The target was a Pseudomonadota protein annotated as molecular chaperone DnaK.

Target sequence: MTVDLKPFRDRIEADLTRLEAAIEEIQRSAAPVTLDQSSVGRLSRMDALQQQAMAQGTLGRLRVSRRRLLAAIERIETGVFGRCCQCDDAIESDRLEADPGTVFCLECAAERGAGDGR

Starting binder: DREEALRLLVYLRRKLVRVKSRGNVSRETIRAVVSDVRRAIKYFKKNHPEFKKEYLDIIDEAMDLYYDFIDRNND

The two are predicted to dock like this:
Amino acid sequence: MTVDLKPFRDRIEADLTRLEAAIEEIQRSAAPVTLDQSSVGRLSRMDALQQQAMAQGTLGRLRVSRRRLLAAIERIETGVFGRCCQCDDAIESDRLEADPGTVFCLECAAERGAGDGR
Amino acid sequence: DREEALRLLVYLRRKLVRVKSRGNVSRETIRAVVSDVRRAIKYFKKNHPEFKKEYLDIIDEAMDLYYDFIDRNND
């Protein structure tokens, strides 16, 4: 495969920069509800805890996305980017362009089913 | 050769367990493990497709190990 890797690397690094900024912003805004909320009441306290729980869920999803893109950079550096991790055949170019974190070709992805988030 | 393939499966699983039990794995070590697994997949795909379940398990374990390495070195 003679794919120019620089556009993929540049895109991945830009996406990583955006993900890092989003993670930092959510971490800052999701400060723990740890101190006296007596002036706010019980319902407001429960809303704050629920917002913190939702923020933690979002952080988890962003961290998974970051991990996938970091792994893609490593695959570029080790010369295996674009190779299916299961069968070692070339991954379809439209799949890679849609998601540079893609590690399975269409056939292997179908075999593994929808629940495989790798 | 079936016996050779079984020895390779045992070797790879033992290597993955040993590397996974460490708390401080170098990038060089993890790259070597991934390279070994990729070479083994080519061998099994061509020569021993009957071991597909076993080498898919090894692929999954290697991917988990690799993601653990990334998490530790970027968090």
């Amino acid at each position: 495969m003679t794919v120019d890797l620089k556009p993929f690397r540049d895109r991945i690094e830009a996406d990583l920069t955006r993900l890092e900024a989003a993670i930092e912003e959510i971490q800052r805004s999701a400060a723990p509800v740890t101190l006296d909320q007596s002036s706010v009441g019980r319902l407001s306290r429960m809303d704050a805890l629920q917002q913190q729980a939702m923020a933690q869920g979002t952080l988890g999803r962003l961290r998974v996305s970051r991990r996938r893109l970091l792994a893609a950079i490593e695959r570029i550096e080790t010369g295996v980017f674009g190779r299916c991790c299961q069968c070692d055949d070339a991954i379809e170019s439209d799949r890679l362009e849609a998601d540079p974190g893609t590690v399975f070709c269409l056939e292997c992805a179908a075999e593994r089913g929808a629940g495989d988030g790798r | 050769d079936r016996e050779e393939a079984l020895r390779l499966l045992v070797y790879l699983r033992r290597k993955l367990v040993r590397v996974k039990s460490r708390g401080n794995v170098s990038r060089e070590t993890i790259r070597a493990v991934v390279s070994d697994v990729r070479r083994a997949i080519k061998y099994f795909k061509k020569n021993h497709p009957e071991f597909k379940k076993e080498y898919l398990d090894i692929i999954d374990e290697a991917m988990d190990l690799y993601y653990d390495f990334i998490d530790r070195n970027n968090d």

All structures and binding outcomes described here were computed, and none was tested by experiment.

The first variant combined p.Arg27Tyr and p.Arg38Tyr in binder helix 2. Arg27 had formed a salt bridge with target Glu74, while Arg38 had paired with target Asp88 and rested against Val80. Computed binding went down sharply. No reliable pose emerged, perhaps because neutral tyrosines could not replace the two charge pairs. The starting design remained the parent.

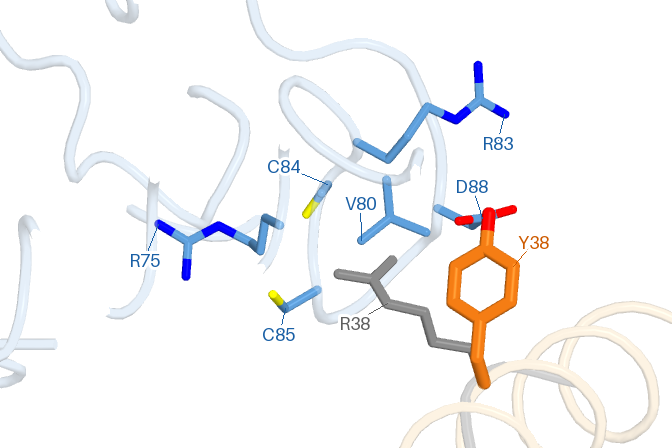
The p.Arg38Tyr change, overlaid on the earlier pose, with the old side chain gray, the new one orange and target residues, including Val80, Arg83 and Asp88, blue. In every panel, a dashed line is a polar contact in that particular model; the text follows the consensus of the predictions, so the two can differ.

Next came p.Lys42Arg in helix 2 with p.Asn73Lys in helix 3. Binder Lys42 had formed a salt bridge with target Asp88, whereas Asn73 had lacked a steady partner. The modelled interface improved, and this variant became the parent. Arg42 kept the bridge despite lying near target Arg83, and Lys73 paired with target Glu74, while binder Arg31 lost its contacts. A new positive charge beside an acidic side chain plausibly helped, but neither change was tested alone.

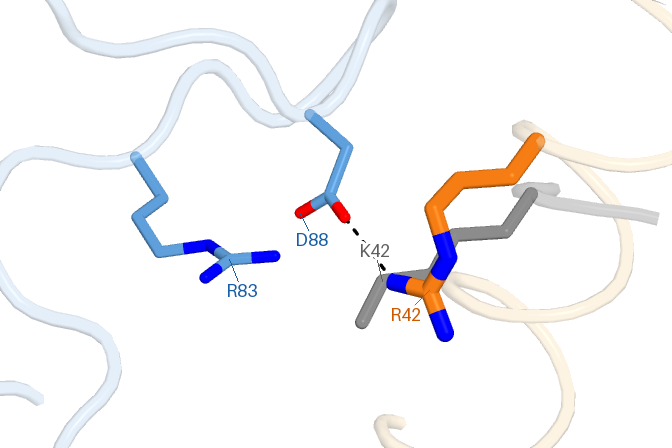
The p.Lys42Arg change beside target Arg83 and Asp88.

The changes p.Asp60Gln and p.Asp71Trp replaced helix 3 aspartates that had paired with target Arg112 and Arg67, respectively. Together they were predicted to be strongly deleterious and were discarded. The binder could not be placed with confidence, suggesting that at least one of these target arginines needed an acidic partner.

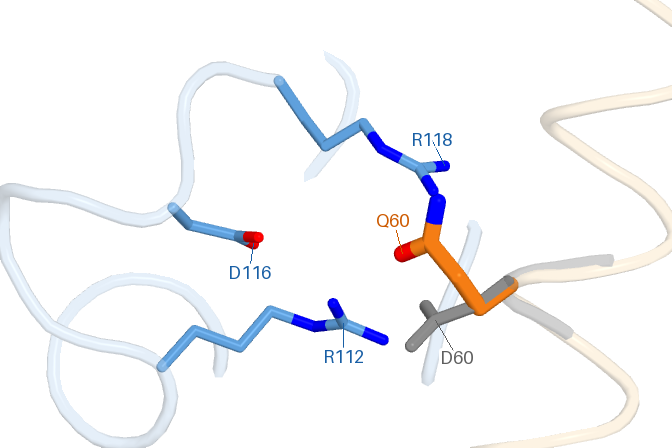
The p.Asp60Gln change, overlaid on the earlier pose, near target Arg112, Asp116 and Arg118.

In p.Ile59Thr, a helix 3 residue that had packed against target Gln86 became smaller and more polar. This was predicted to impair binding, and the parent stood. Thr59 touched target Gln86 and Phe104, while binder Arg38 lost its hydrogen bond to the backbone of target Cys84. Partly burying a hydroxyl may have been costly.

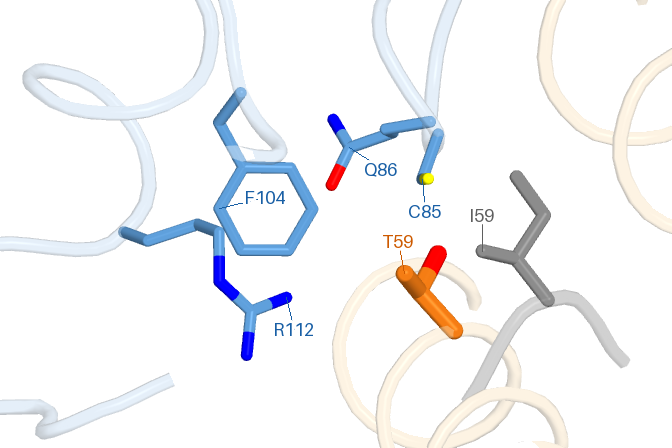
The p.Ile59Thr change among target Cys85, Gln86, Phe104 and Arg112.

Another variant joined p.Arg38Ile to p.Met63Ile. Binder Arg38 had engaged target Val80, Asp88 and the Cys84 backbone, and Met63, in helix 3, had nestled against target Cys85, Val103, Phe104 and Arg118. The pair was computed to be highly unfavorable and was dropped. No dependable pose was found. Short, branched isoleucine offered neither arginine's charge nor methionine's flexible reach, and either loss could have mattered.

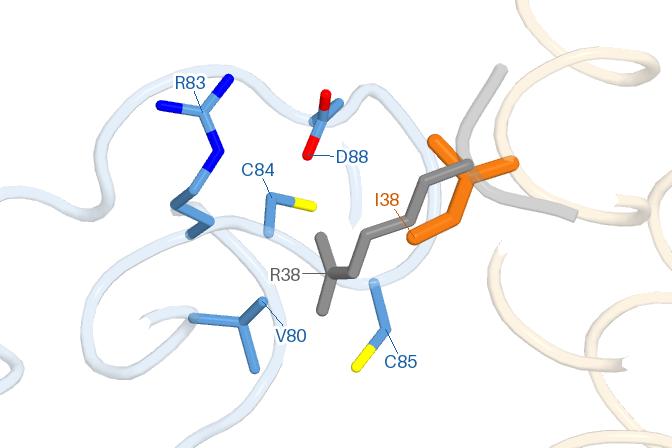
The p.Arg38Ile change with target Val80, Arg83, Cys84, Cys85 and Asp88.

The single change p.Leu56Glu put a charge on helix 3 where leucine had lain against target Gln86. The modelled interface deteriorated greatly, so leucine stayed. Glu56 only grazed target Gln86 and Arg112, and binder Asp64 lost its salt bridge to target Arg118. Nonpolar packing had apparently been given up without a charge pair in return.

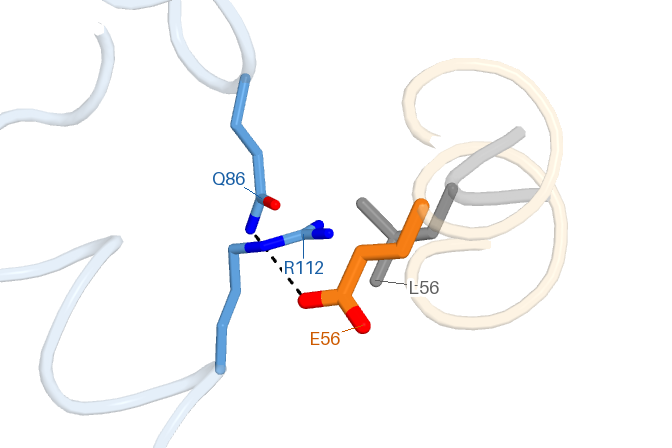
The p.Leu56Glu change near target Gln86 and Arg112.

With p.Ile59Leu, another binder side chain touching target Gln86 was exchanged for its isomer. The change was predicted to be neutral and was not adopted. Leu59 still packed against that glutamine. Set beside the threonine result, this suggested that nonpolar bulk mattered more here than exact branching.

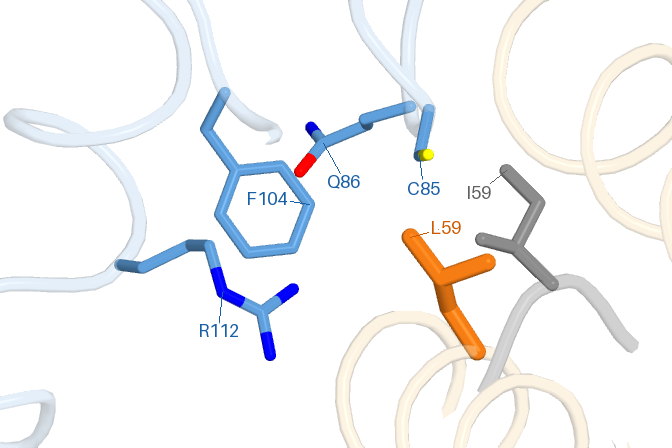
The p.Ile59Leu change among target Cys85, Gln86, Phe104 and Arg112.

At the end of helix 3, p.Asn74Tyr replaced an asparagine that had contacted target Leu70. Computed binding went up, and the variant became the new parent. Tyr74 lay against the same leucine, its aromatic ring probably suiting that hydrophobic surface better than a small amide had. Farther away, binder Lys45 gained a salt bridge to target Glu111 and binder Lys52 a hydrogen bond to its backbone, which may also have contributed.

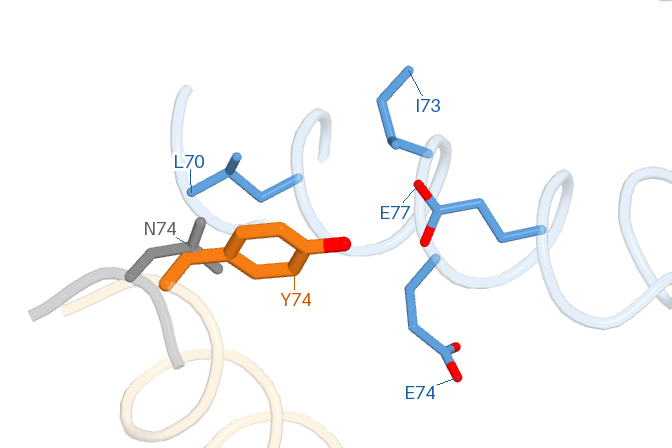
The p.Asn74Tyr change with target Leu70, Ile73, Glu74 and Glu77.

The change p.Arg27Tyr was then made alone. Binder Arg27 had both packed against target Glu74 and formed a salt bridge with it. The replacement was computed to be unfavorable and was set aside. Tyr27 found no lasting contact, supporting the inference that arginine's charge and reach were useful here.

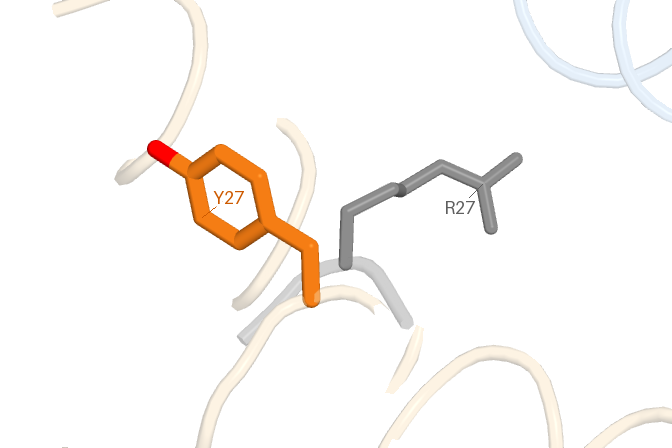
The p.Arg27Tyr change, with the old binder overlaid on the new pose and no target residue near enough to draw.

The next variant carried p.Arg27Asn and p.Leu56Trp. In the parent, Arg27 paired with target Glu74, and Leu56 now leaned on target Arg112. Computed binding went down, and neither change was kept. Asn27 had no steady partner, although Trp56 spread across target Gln86, Glu111 and Arg112. The missing salt bridge was a likely cause, leaving the effect of tryptophan itself uncertain.

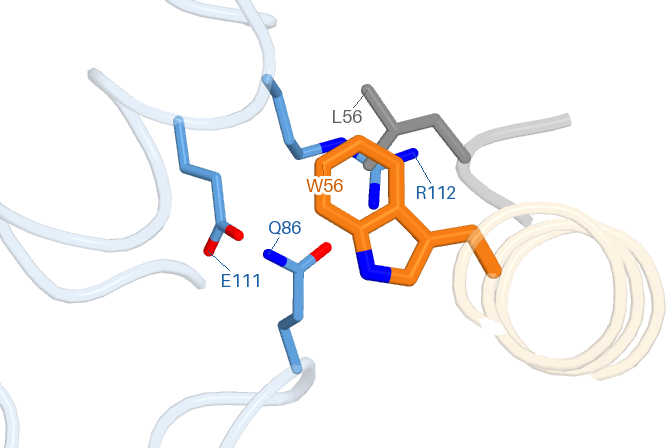
The p.Leu56Trp change beside target Gln86, Glu111 and Arg112.

Two helix 3 changes, p.Tyr67Met and p.Ile70Val, followed. Binder Tyr67 had covered target Arg67 and Ala71, and Ile70 had touched target Leu70, Ala71 and Glu74. The combination was predicted to impair binding and was not retained. Both new residues kept the same partners, so the contacts offered no clear explanation, though slimmer side chains may have fitted less snugly.

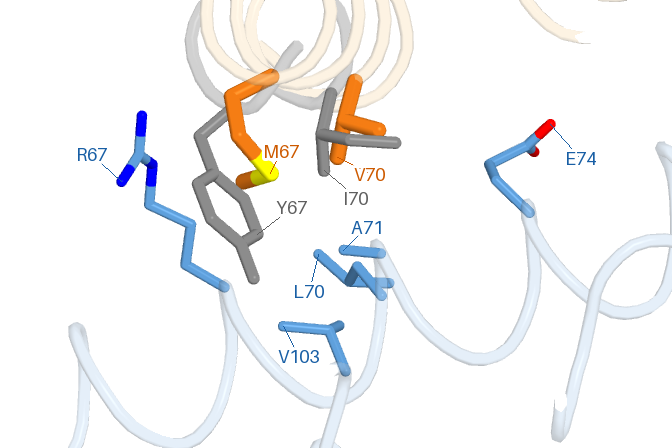
The p.Tyr67Met and p.Ile70Val changes with target Arg67, Leu70, Ala71, Glu74 and Val103.

The change p.Ile59Thr recurred in the current parent, where Ile59 only brushed target Cys85, Gln86 and Arg112. It was predicted to be strongly deleterious, and isoleucine remained. Thr59 again packed against target Gln86 and Phe104, while binder Lys52 lost its hydrogen bond to target Glu111. Closer contact apparently did not compensate for added polarity.

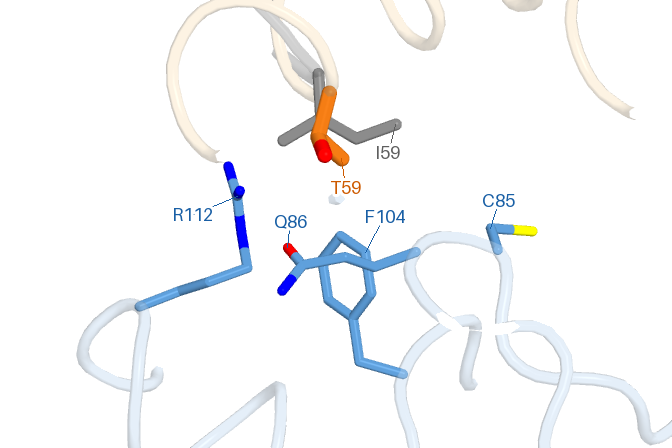
The p.Ile59Thr change with target Cys85, Gln86, Phe104 and Arg112.

In p.Tyr55Phe, a helix 3 tyrosine that had hydrogen-bonded to target Glu111 lost its hydroxyl. The modelled interface deteriorated, leaving the parent in place. Phe55 made no stable target contact. Because the ring was preserved, the hydrogen bond was the likeliest source of the difference.

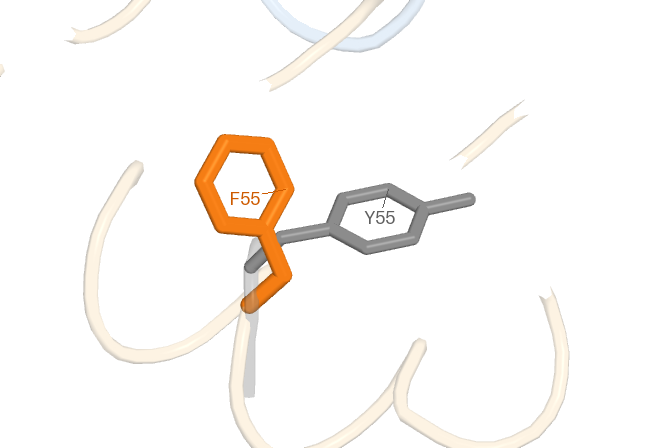
The p.Tyr55Phe change, with the old binder overlaid on the new pose and no target residue within drawing range.

A further variant paired p.Leu56Ile with p.Ile59Thr. Binder Leu56 had rested on target Arg112, and Ile59 had lightly touched target Cys85, Gln86 and Arg112. The pair was computed to be unfavorable and was rejected. Ile56 contacted target Glu111 and Arg112, and Thr59 met target Gln86. Given its earlier results, threonine could have accounted for the decline.

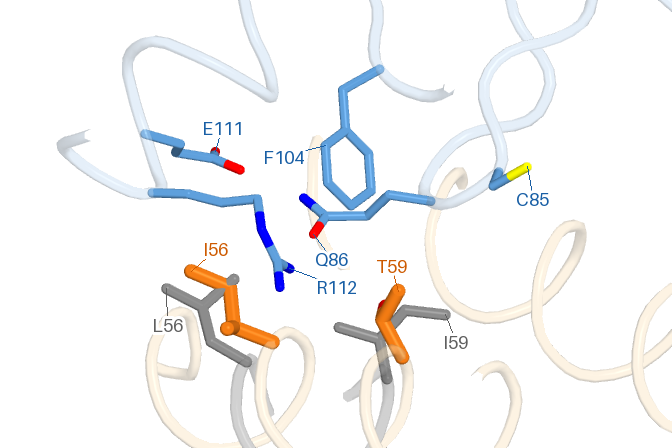
The p.Leu56Ile and p.Ile59Thr changes near target Gln86, Phe104, Glu111 and Arg112.

Made alone, p.Tyr67Met removed the binder ring that had lain over target Arg67 and Ala71. Computed binding went down, and tyrosine was kept. Met67 reached the same residues, suggesting that a broad, rigid ring served better than a flexible chain. This change might also have explained the earlier result with p.Ile70Val, whose own effect remained unknown.

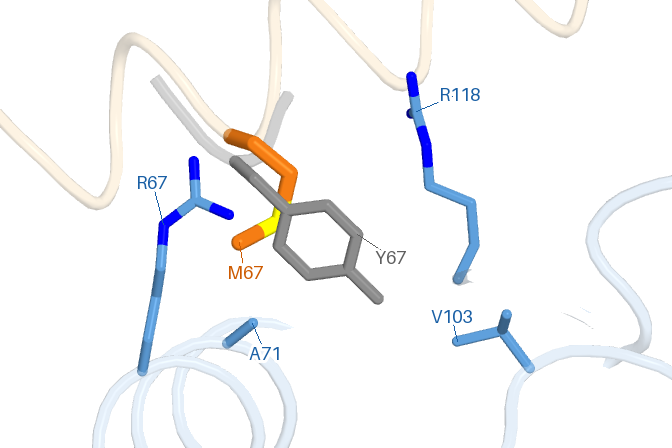
The p.Tyr67Met change among target Arg67, Ala71, Val103 and Arg118.

The changes p.Ser35Leu and p.Leu56Ile came together. Binder Ser35, in helix 2, had made no steady contact, while Leu56 had packed against target Arg112. They were predicted to impair binding severely and were not carried forward. Leu35 likewise found no partner, Ile56 shifted to target Gln86, and binder Lys45 lost its salt bridge to target Glu111. These shifts did not clearly explain so large a decline or show which change caused it.

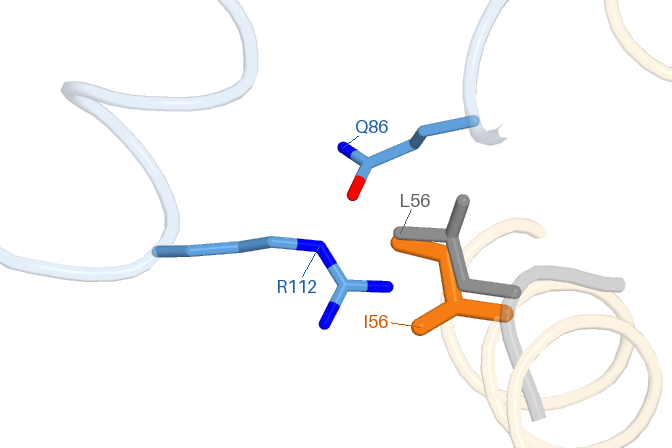
The p.Leu56Ile change near target Gln86 and Arg112, with the old binder overlaid on the new pose.

The best design overall carried p.Lys42Arg, p.Asn73Lys and p.Asn74Tyr. Its interface was modelled with confidence, and its computed binding was far above that of the starting design.

Final binder: DREEALRLLVYLRRKLVRVKSRGNVSRETIRAVVSDVRRAIRYFKKNHPEFKKEYLDIIDEAMDLYYDFIDRKYD

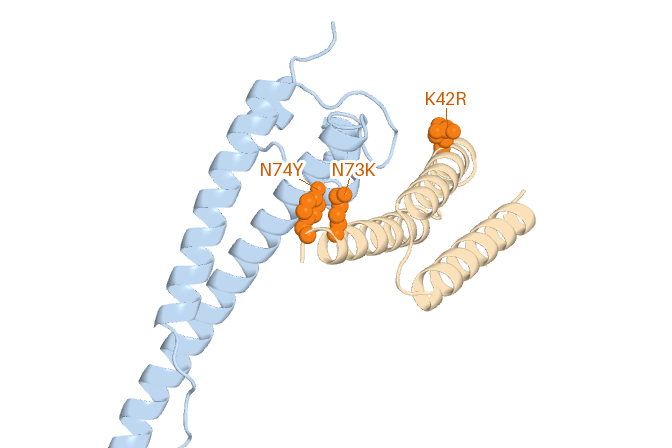
The final complex, with the target pale blue, the binder pale orange and side chains differing from the start shown as orange spheres.

The predictions favored a binder whose helix 3 presented a nonpolar and aromatic face: Met63 against target Cys85 and Val103, and Tyr66, Tyr67, Ile70 and Tyr74 along the target helix bearing Leu70 and Ala71. Binder position 59 accepted isoleucine or leucine, and no variant replacing Leu56 did better than its parent.

Around that face, they favored complementary polar groups. Binder Arg27 and Lys73 met target Glu74, and binder Arg38 engaged the target loop from Cys85 to Asp88, although Arg42 had no steady contact in the final model. Binder Lys45, Lys52 and the Tyr55 hydroxyl converged on target Glu111. Binder Asp60 paired with target Arg112, and binder Asp68 and Asp71 with target Arg67. The predictions argued against glutamate at binder position 56, threonine at 59, methionine at 67, phenylalanine at 55 and loss of Arg27. They also favored keeping Arg38, Asp60, Met63 and Asp71, though that evidence came only from paired changes.